The starting design is a 69-residue helical minibinder that lays its third helix across a DUF5069 domain-containing protein from Leptospirillum.

Target: MAHDRSGGKVGTTEVPGAAPFRPRNGRLRAGGLPWLARMIDKGRAFRSGTLGDYAFPCSMDLDLLRYLGMEPEAFLALLDLCPQEQTLLETLGIESRPSSEKSLWAEVFEVRHARLLNELDKEEQDERIGNTK

Starting binder: MSFRRIGRKLLAKFRRKGSERMSSEEREEIEEFLEEMAKSEDNDDPRFRRRVAEFLRKYGKEIWSLLQD

A model of the two together, with the target as the first chain:
């Protein structure tokens, strides 16, 4: 759980009703890859100082960055150069990677990180119930 | 922000910042690419976008340092 988030600040409680940073779900696919949408959101928030108690890079980010062949700093620089997500995906060449390669990596990634992904899904579901009900 | 605007900013920062740890070949490579970015008119060129990604794969730390300052 703490790998994607740095854990809560000592003595700090999140303010209810504030619009805290909330990255997209880690299973959501961008360019056929899980975690990429979430990593994009976290990287942009890191750059704007709105990351809160999330971490960039976390171990899942590093796993995906290794697949992309990028150091975290290179990815952050690319985010600054590509403010639109579609441009970012095209610049990374995601669409030109073979679908079978991406699918295999995605299967391995989701198995490797299944516990965290399930915990994140549960947290998001609980937050929706508390925020929308 | 277009590659042209970012390229101009990065080029100006790069020229002001000394680079004691960088070979003359690396410095020339970075400067030439930043000049190319600064002249670019079309963010939609997929070949140029791929070259930007490869450039950042190689020099991402240097470029990130410029972007922070």
């Amino acid at each position: 759980m703490a790998h994607d988030r740095s854990g809560g600040k000592v003595g700090t409680t999140e303010v209810p009703g504030a619009a805290p940073f909330r990255p997209r779900n880690g299973r959501l696919r961008a360019g056929g890859l899980p975690w990429l949408a979430r990593m994009i959101d976290k990287g942009r928030a890191f750059r704007s100082g709105t990351l809160g108690d999330y971490a960039f890079p976390c171990s899942m980010d590093l796993d995906l960055l290794r697949y992309l062949g990028m150091e975290p700093e290179a990815f952050l620089a690319l985010l600054d150069l590509c403010p639109q997500e579609q441009t970012l995906l095209e610049t990374l060449g995601i669409e030109s990677r073979p679908s079978s390669e991406k699918s295999l990596w995605a299967e391995v990634f989701e198995v490797r990180h299944a516990r965290l992904l399930n915990e994140l899904d549960k947290e998001e579901q609980d937050e929706r119930i508390g925020n929308t009900k | 922000m277009s590659f042209r605007r970012i390229g101009r900013k990065l080029l100006a920062k790069f020229r002001r910042k000394g680079s004691e740890r960088m070979s003359s070949e690396e410095r020339e490579e970075i400067e030439e690419f930043l000049e190319e970015m600064a002249k670019s008119e079309d963010n939609d060129d997929p070949r140029f976008r791929r070259r930007v990604a490869e450039f950042l794969r190689k020099y991402g730390k240097e470029i990130w340092s410029l972007l922070q300052d």

Along that helix, the binder's R49 forms a salt bridge with the target's E90, while V52 and A53 rest on target T91. Binder L56 covers target A77 and L78, and R57 reaches target L68 and M70. Farther on, binder K61 meets target E73, W64 lies against target F46, R47, E73 and L76, and L67 touches target R47, A77 and D80. From the other helices, binder F3, I6 and M37 gather around target L81.

All structures and binding effects here are computed, not measured. Each mutant is built on, and compared with, the best design so far: the incumbent.

Q: Would A to L at position 53 help or hurt the predicted interaction?

A: Help. On the binder's third helix, alanine touched only the target's T91. Leucine instead reaches target M70 and L92, while binder R57 gives up its own packing against M70. The larger nonpolar side chain probably makes better use of this hydrophobic patch. This mutant becomes the incumbent.

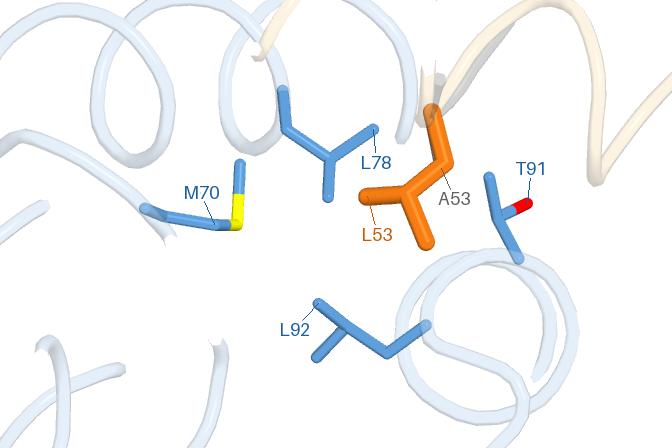
A to L at position 53 near M70, L78, T91 and L92, with the old side chain gray, the new one orange and target residues blue. Each close-up shows one of several predicted models, with close polar atoms joined by dashes; the discussion ignores those that don't recur across predictions.

Q: Up, down or flat: predicted binding after R to Q at position 49 plus L to M at position 67?

A: Sharply down, with no reliable pose. These replacements sit toward opposite ends of the third helix. Glutamine lacks the charge that paired R49 with target E90, and methionine is more flexible than the leucine that lay on target A77 and D80. Either could be responsible.

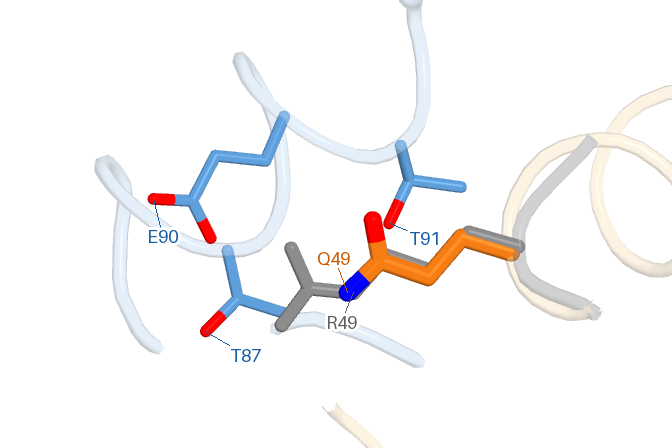
R to Q at position 49, overlaid on the earlier pose beside target T87, E90 and T91.

Q: Following M to L at position 1 and L to Y at position 56, how does modelled binding compare with the incumbent's?

A: It is much worse, and the mutant cannot be placed with confidence. In the incumbent, the terminal M1 touches target L81, C82 and P83, and L56 sits on target A77 and L78. A bulky tyrosine may not fit there, though the paired replacements leave the cause open.

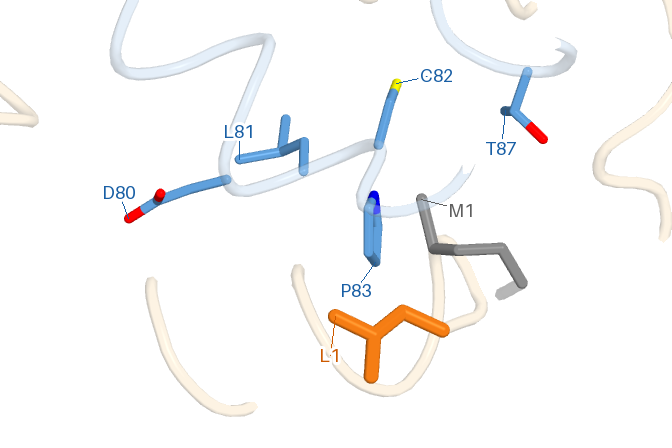
M to L at position 1, overlaid on the earlier pose near target D80, L81, C82 and P83.

Q: Is Q to D at position 68 predicted to harm binding?

A: Yes, severely. Near the end of the third helix, glutamine only grazed the target's R47. Aspartate makes a salt bridge with it, while binder W64 loses contact with target A77. The contacts do not explain so large a drop, but they show that an attractive charge pair need not improve a design.

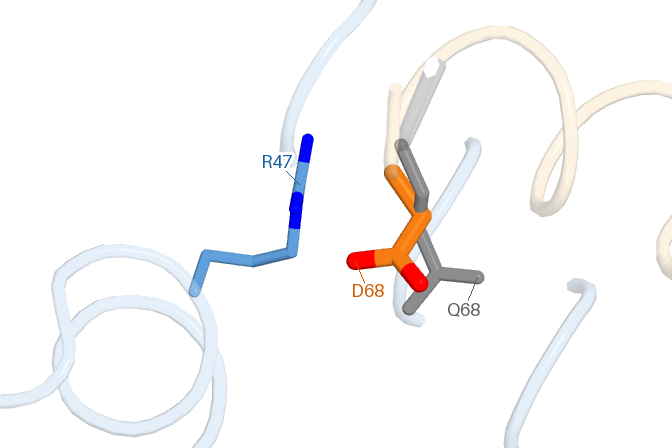
Q to D at position 68 beside target R47.

Q: Would M to Q at position 1, together with R to K at position 57, help or hurt in the model?

A: Help. Glutamine lets go of methionine's contacts with target L81, C82 and P83. At 57, arginine hydrogen-bonded to the backbone of target L68 and G69 but sat near the target's positively charged R97. Lysine rests against target M70 instead, and binder W64 again leaves target A77. Less repulsion from R97 is a plausible benefit, although neither replacement can take sole credit. Both pass into the new incumbent.

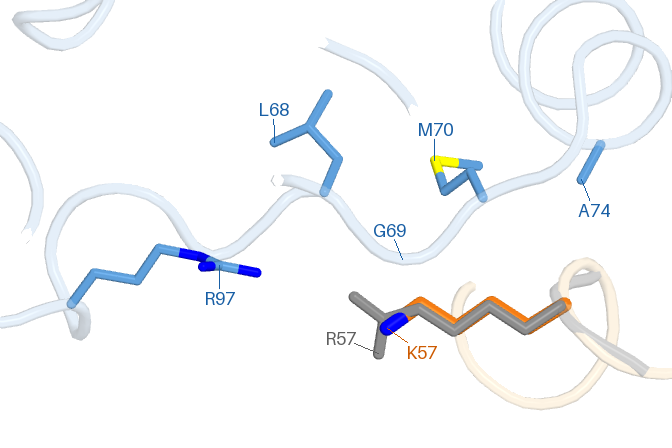
R to K at position 57 among target L68, G69, M70 and R97.

Q: After R to K at position 8, is computed binding up, down or flat?

A: Flat. Neither side chain makes lasting contact with the target from this spot on the first helix, and the positive charge is preserved. The incumbent keeps R8.

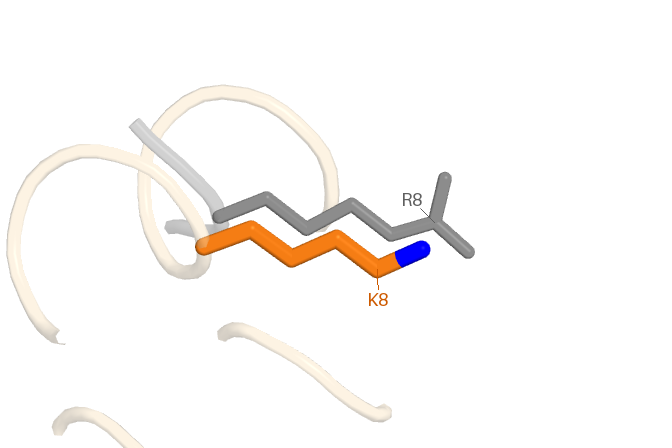
R to K at position 8, with no target residue close enough to draw.

Q: With D to S at position 44 and W to A at position 64, how does the binder compare with the incumbent?

A: It is predicted to bind far worse, and no dependable pose emerges. Binder D44 is a loop residue with no regular target contact, whereas W64 spreads over target F46, R47, E73 and L76. Losing that broad ring is the likelier cause, but this pair does not isolate it.

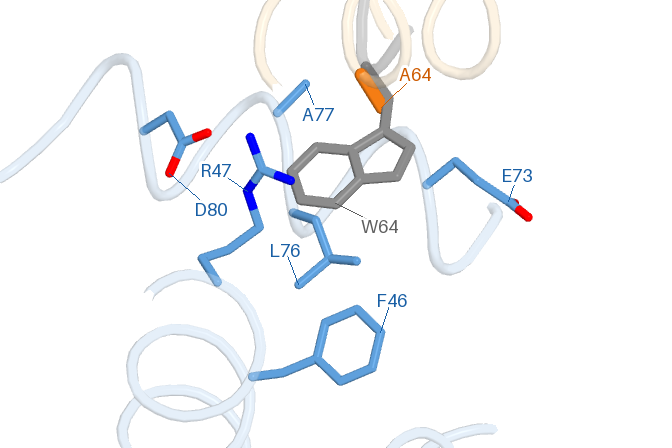
W to A at position 64 near target F46, R47, E73 and L76.

Q: Is E to Q at position 62 likely to harm binding?

A: Yes, the prediction is worse. Neither residue holds a contact with the target from this third-helix position, so the interface offers no explanation. The negative charge might help stabilize the binder itself.

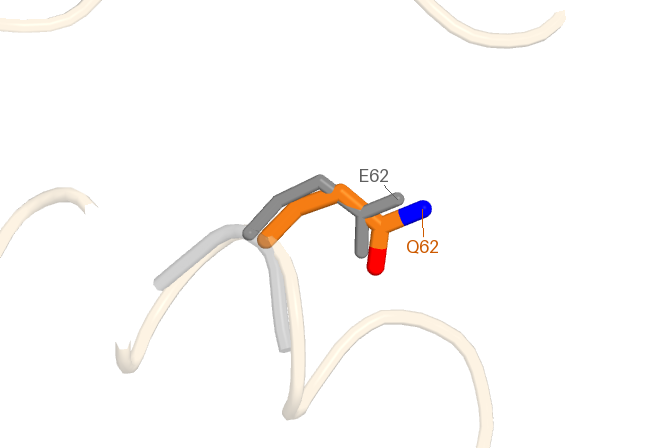
E to Q at position 62, with no target residue in drawing range.

Q: Would K to E at position 57 help or hurt predicted binding?

A: Hurt, badly, leaving no trustworthy pose. Lysine lay against target M70, and glutamate is shorter and opposite in charge. If avoiding repulsion from target R97 were all that mattered, an acid should do well. Lysine's long hydrocarbon stem or its positive charge may matter too.

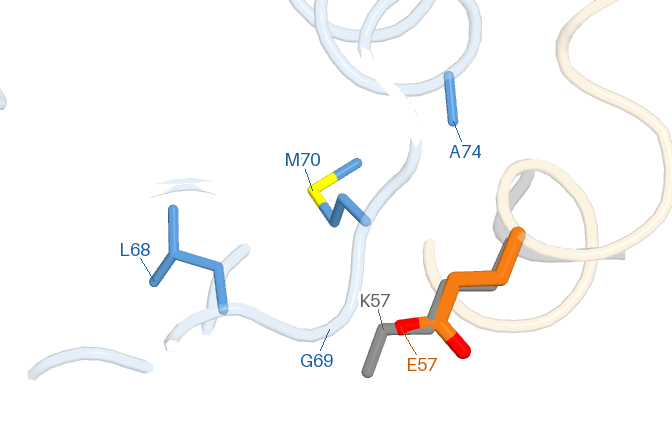
K to E at position 57 near target L68, G69, M70 and A74.

Q: Up, down or flat: modelled binding after R to A at position 49?

A: Far down. Alanine still touches target T91 but loses both the packing and the salt bridge with target E90. This lone replacement suggests that arginine's reach and charge anchor this end of the helix, which also fits the earlier glutamine mutant.

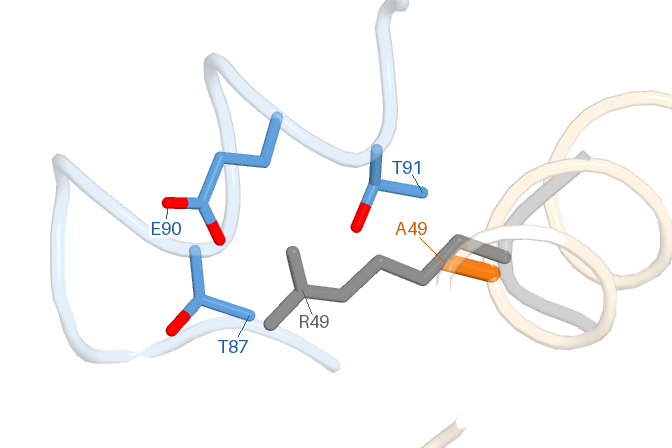
R to A at position 49 beside target T87, E90 and T91.

Q: Following K to I at position 61, how does the binder compare with the incumbent?

A: It is expected to bind worse. Both side chains lie against target E73, so the contact survives. Isoleucine, however, puts a branched, nonpolar group beside an acid, where lysine's positive charge is presumably a better match.

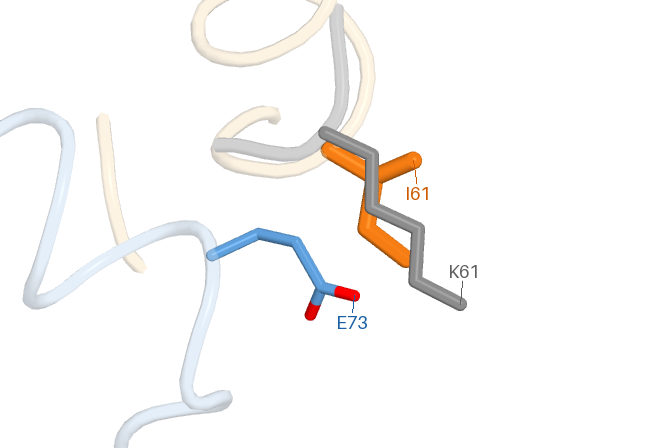
K to I at position 61 beside target E73.

Q: Is L to I at position 10 likely to be harmful to binding?

A: No, it is predicted to be neutral. These similarly sized hydrophobic residues sit on the first helix, and neither engages the target consistently. L10 stays.

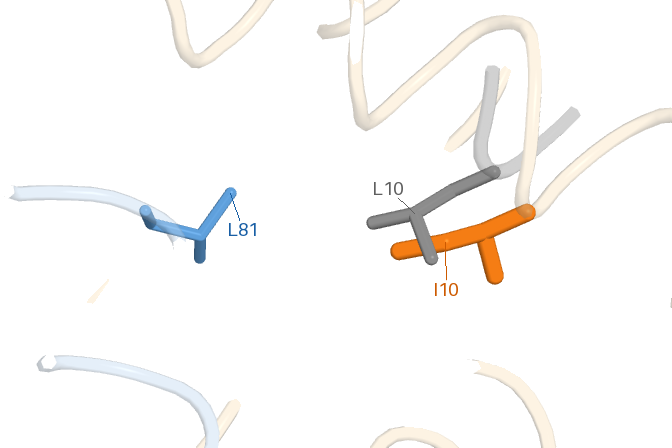
L to I at position 10 near target L81.

Q: Would L to A at position 56 help or hurt the computed interaction?

A: Hurt, greatly, and the model finds no convincing pose. In the incumbent, leucine spans target A77, L78 and L81 in the middle of the interface. Alanine's methyl group is probably too small to cover that nonpolar surface.

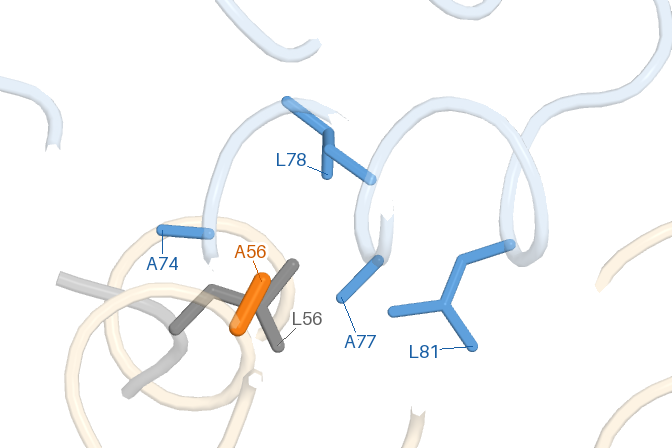
L to A at position 56 among target A74, A77, L78 and L81.

Q: Does predicted binding go up, down or stay flat after I to F at position 63?

A: Steeply down. Isoleucine touched target A77, and phenylalanine adds target L81. Meanwhile, binder L67 loses its backbone hydrogen bond to target R47, and binder K57 ends up near the like charge of target R97. The ring may nudge the third helix out of its preferred position.

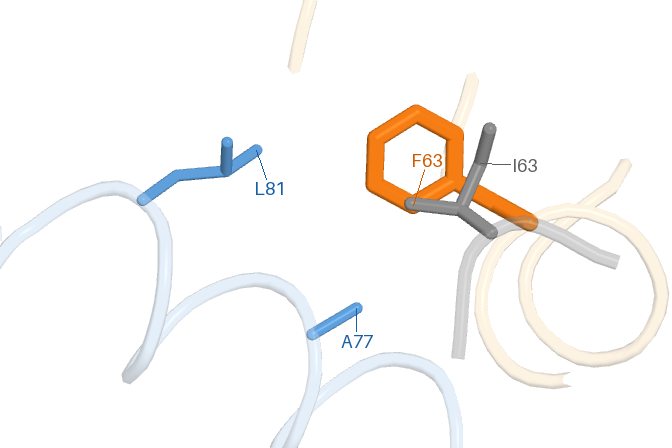
I to F at position 63 beside target A77 and L81.

Q: Following D to S at position 44 and L to A at position 56, how does modelled binding compare with the incumbent's?

A: It is far worse. The loop position stays clear of the target, and A56 keeps target L78 but loses A77 and L81. Binder I6 picks up target P83 and binder V52 picks up target T91, while binder L67 slips off target A77. Alanine at 56 was already very costly alone, and serine does not rescue it.

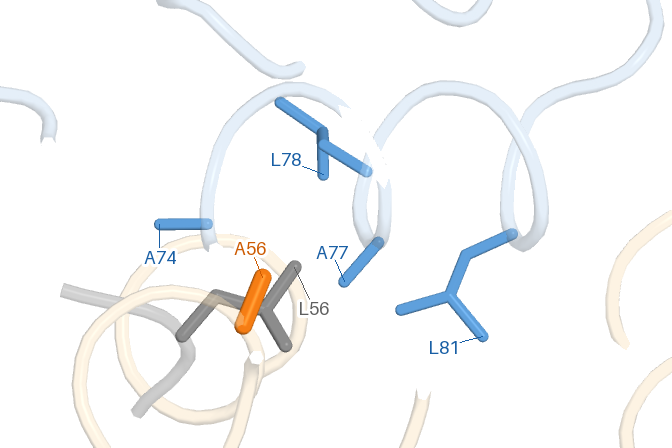
L to A at position 56, with target A74, A77, L78 and L81.

Q: Is G to P at position 18 likely to harm binding?

A: No, it is predicted to be beneficial. Neither residue in this binder loop has a steady hold on the target, though elsewhere binder L53 gains contact with target T91. Proline restricts a backbone that glycine leaves flexible, so it may steady the fold. The contacts alone cannot establish that. This mutant takes over as incumbent.

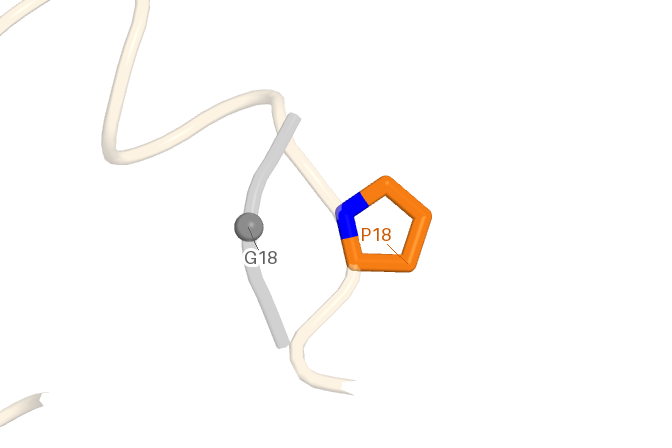
G to P at position 18, with the old binder overlaid on the new pose and no target residue near enough to draw.

Q: Would S to E at position 2, along with L to K at position 56, help or hurt in the prediction?

A: Hurt, by a wide margin. The binder adopts a different pose in which neither new residue keeps a target contact. Gone are the hydrogen bond from S2, on the first helix, to the backbone of target L81, and L56's packing on target A77, L78 and L81. A charge seems poorly suited to that nonpolar patch, though either replacement may contribute.

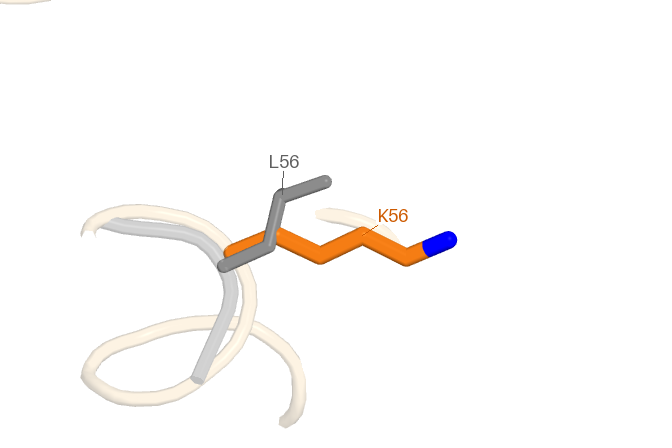
L to K at position 56, with the old binder overlaid on the new pose and no target residue within drawing distance.

Q: Up, down or flat: computed binding after R to Q at position 49 and Q to D at position 68?

A: Far down, with no credible pose. The mutant removes the arginine that pairs with target E90 and adds an aspartate that was very costly alone. Any pairing of D68 with target R47 appears unable to compensate.

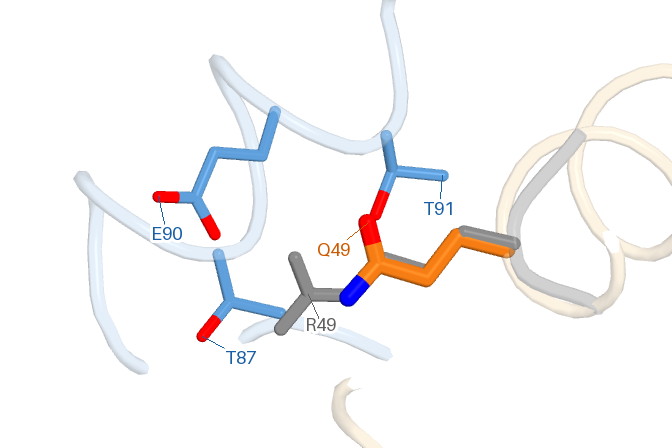
R to Q at position 49, superimposed on the earlier pose near target T87, E90 and T91.

The best design overall carries M to Q at position 1, G to P at position 18, A to L at position 53 and R to K at position 57. It is predicted to bind far better than the starting design, with a confidently modelled interface.

Final binder: QSFRRIGRKLLAKFRRKPSERMSSEEREEIEEFLEEMAKSEDNDDPRFRRRVLEFLKKYGKEIWSLLQD

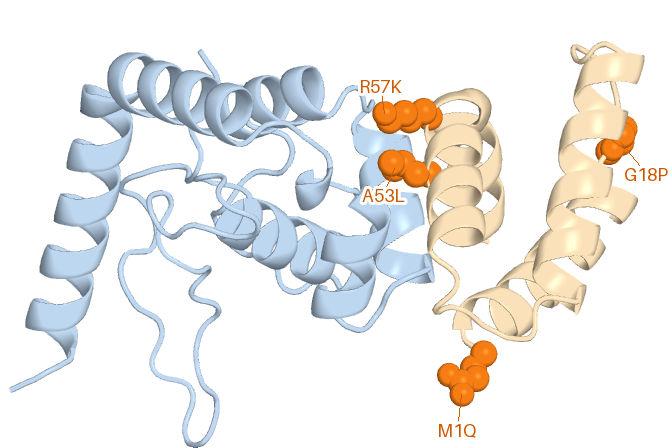
The final complex, with the target pale blue, the binder pale orange and side chains that differ from the start as orange spheres.

For this target, the predictions favor a third helix with a well-fitted hydrophobic middle. They prefer leucine at 53, against target M70, T91 and L92, and leucine at 56, against target A77, L78 and L81. Isoleucine suits 63, and the broad ring of W64 looks worth keeping over target R47, E73 and L76. Around these, they favor long, positive side chains: R49 for target E90, K57 along target M70 and K61 beside target E73.

Binder S2, F3, I6 and M37 surround target L81, and binder L67 meets target R47, A77 and D80, although none of these was replaced on its own. Away from the interface, the predictions prefer proline at 18 and glutamate at 62.

They argue against shrinking L56, removing the charge at 49 or 61, putting phenylalanine at 63, or adding an acid at 57 or 68. Tyrosine and lysine at 56 also look risky, though each was tried only alongside another replacement.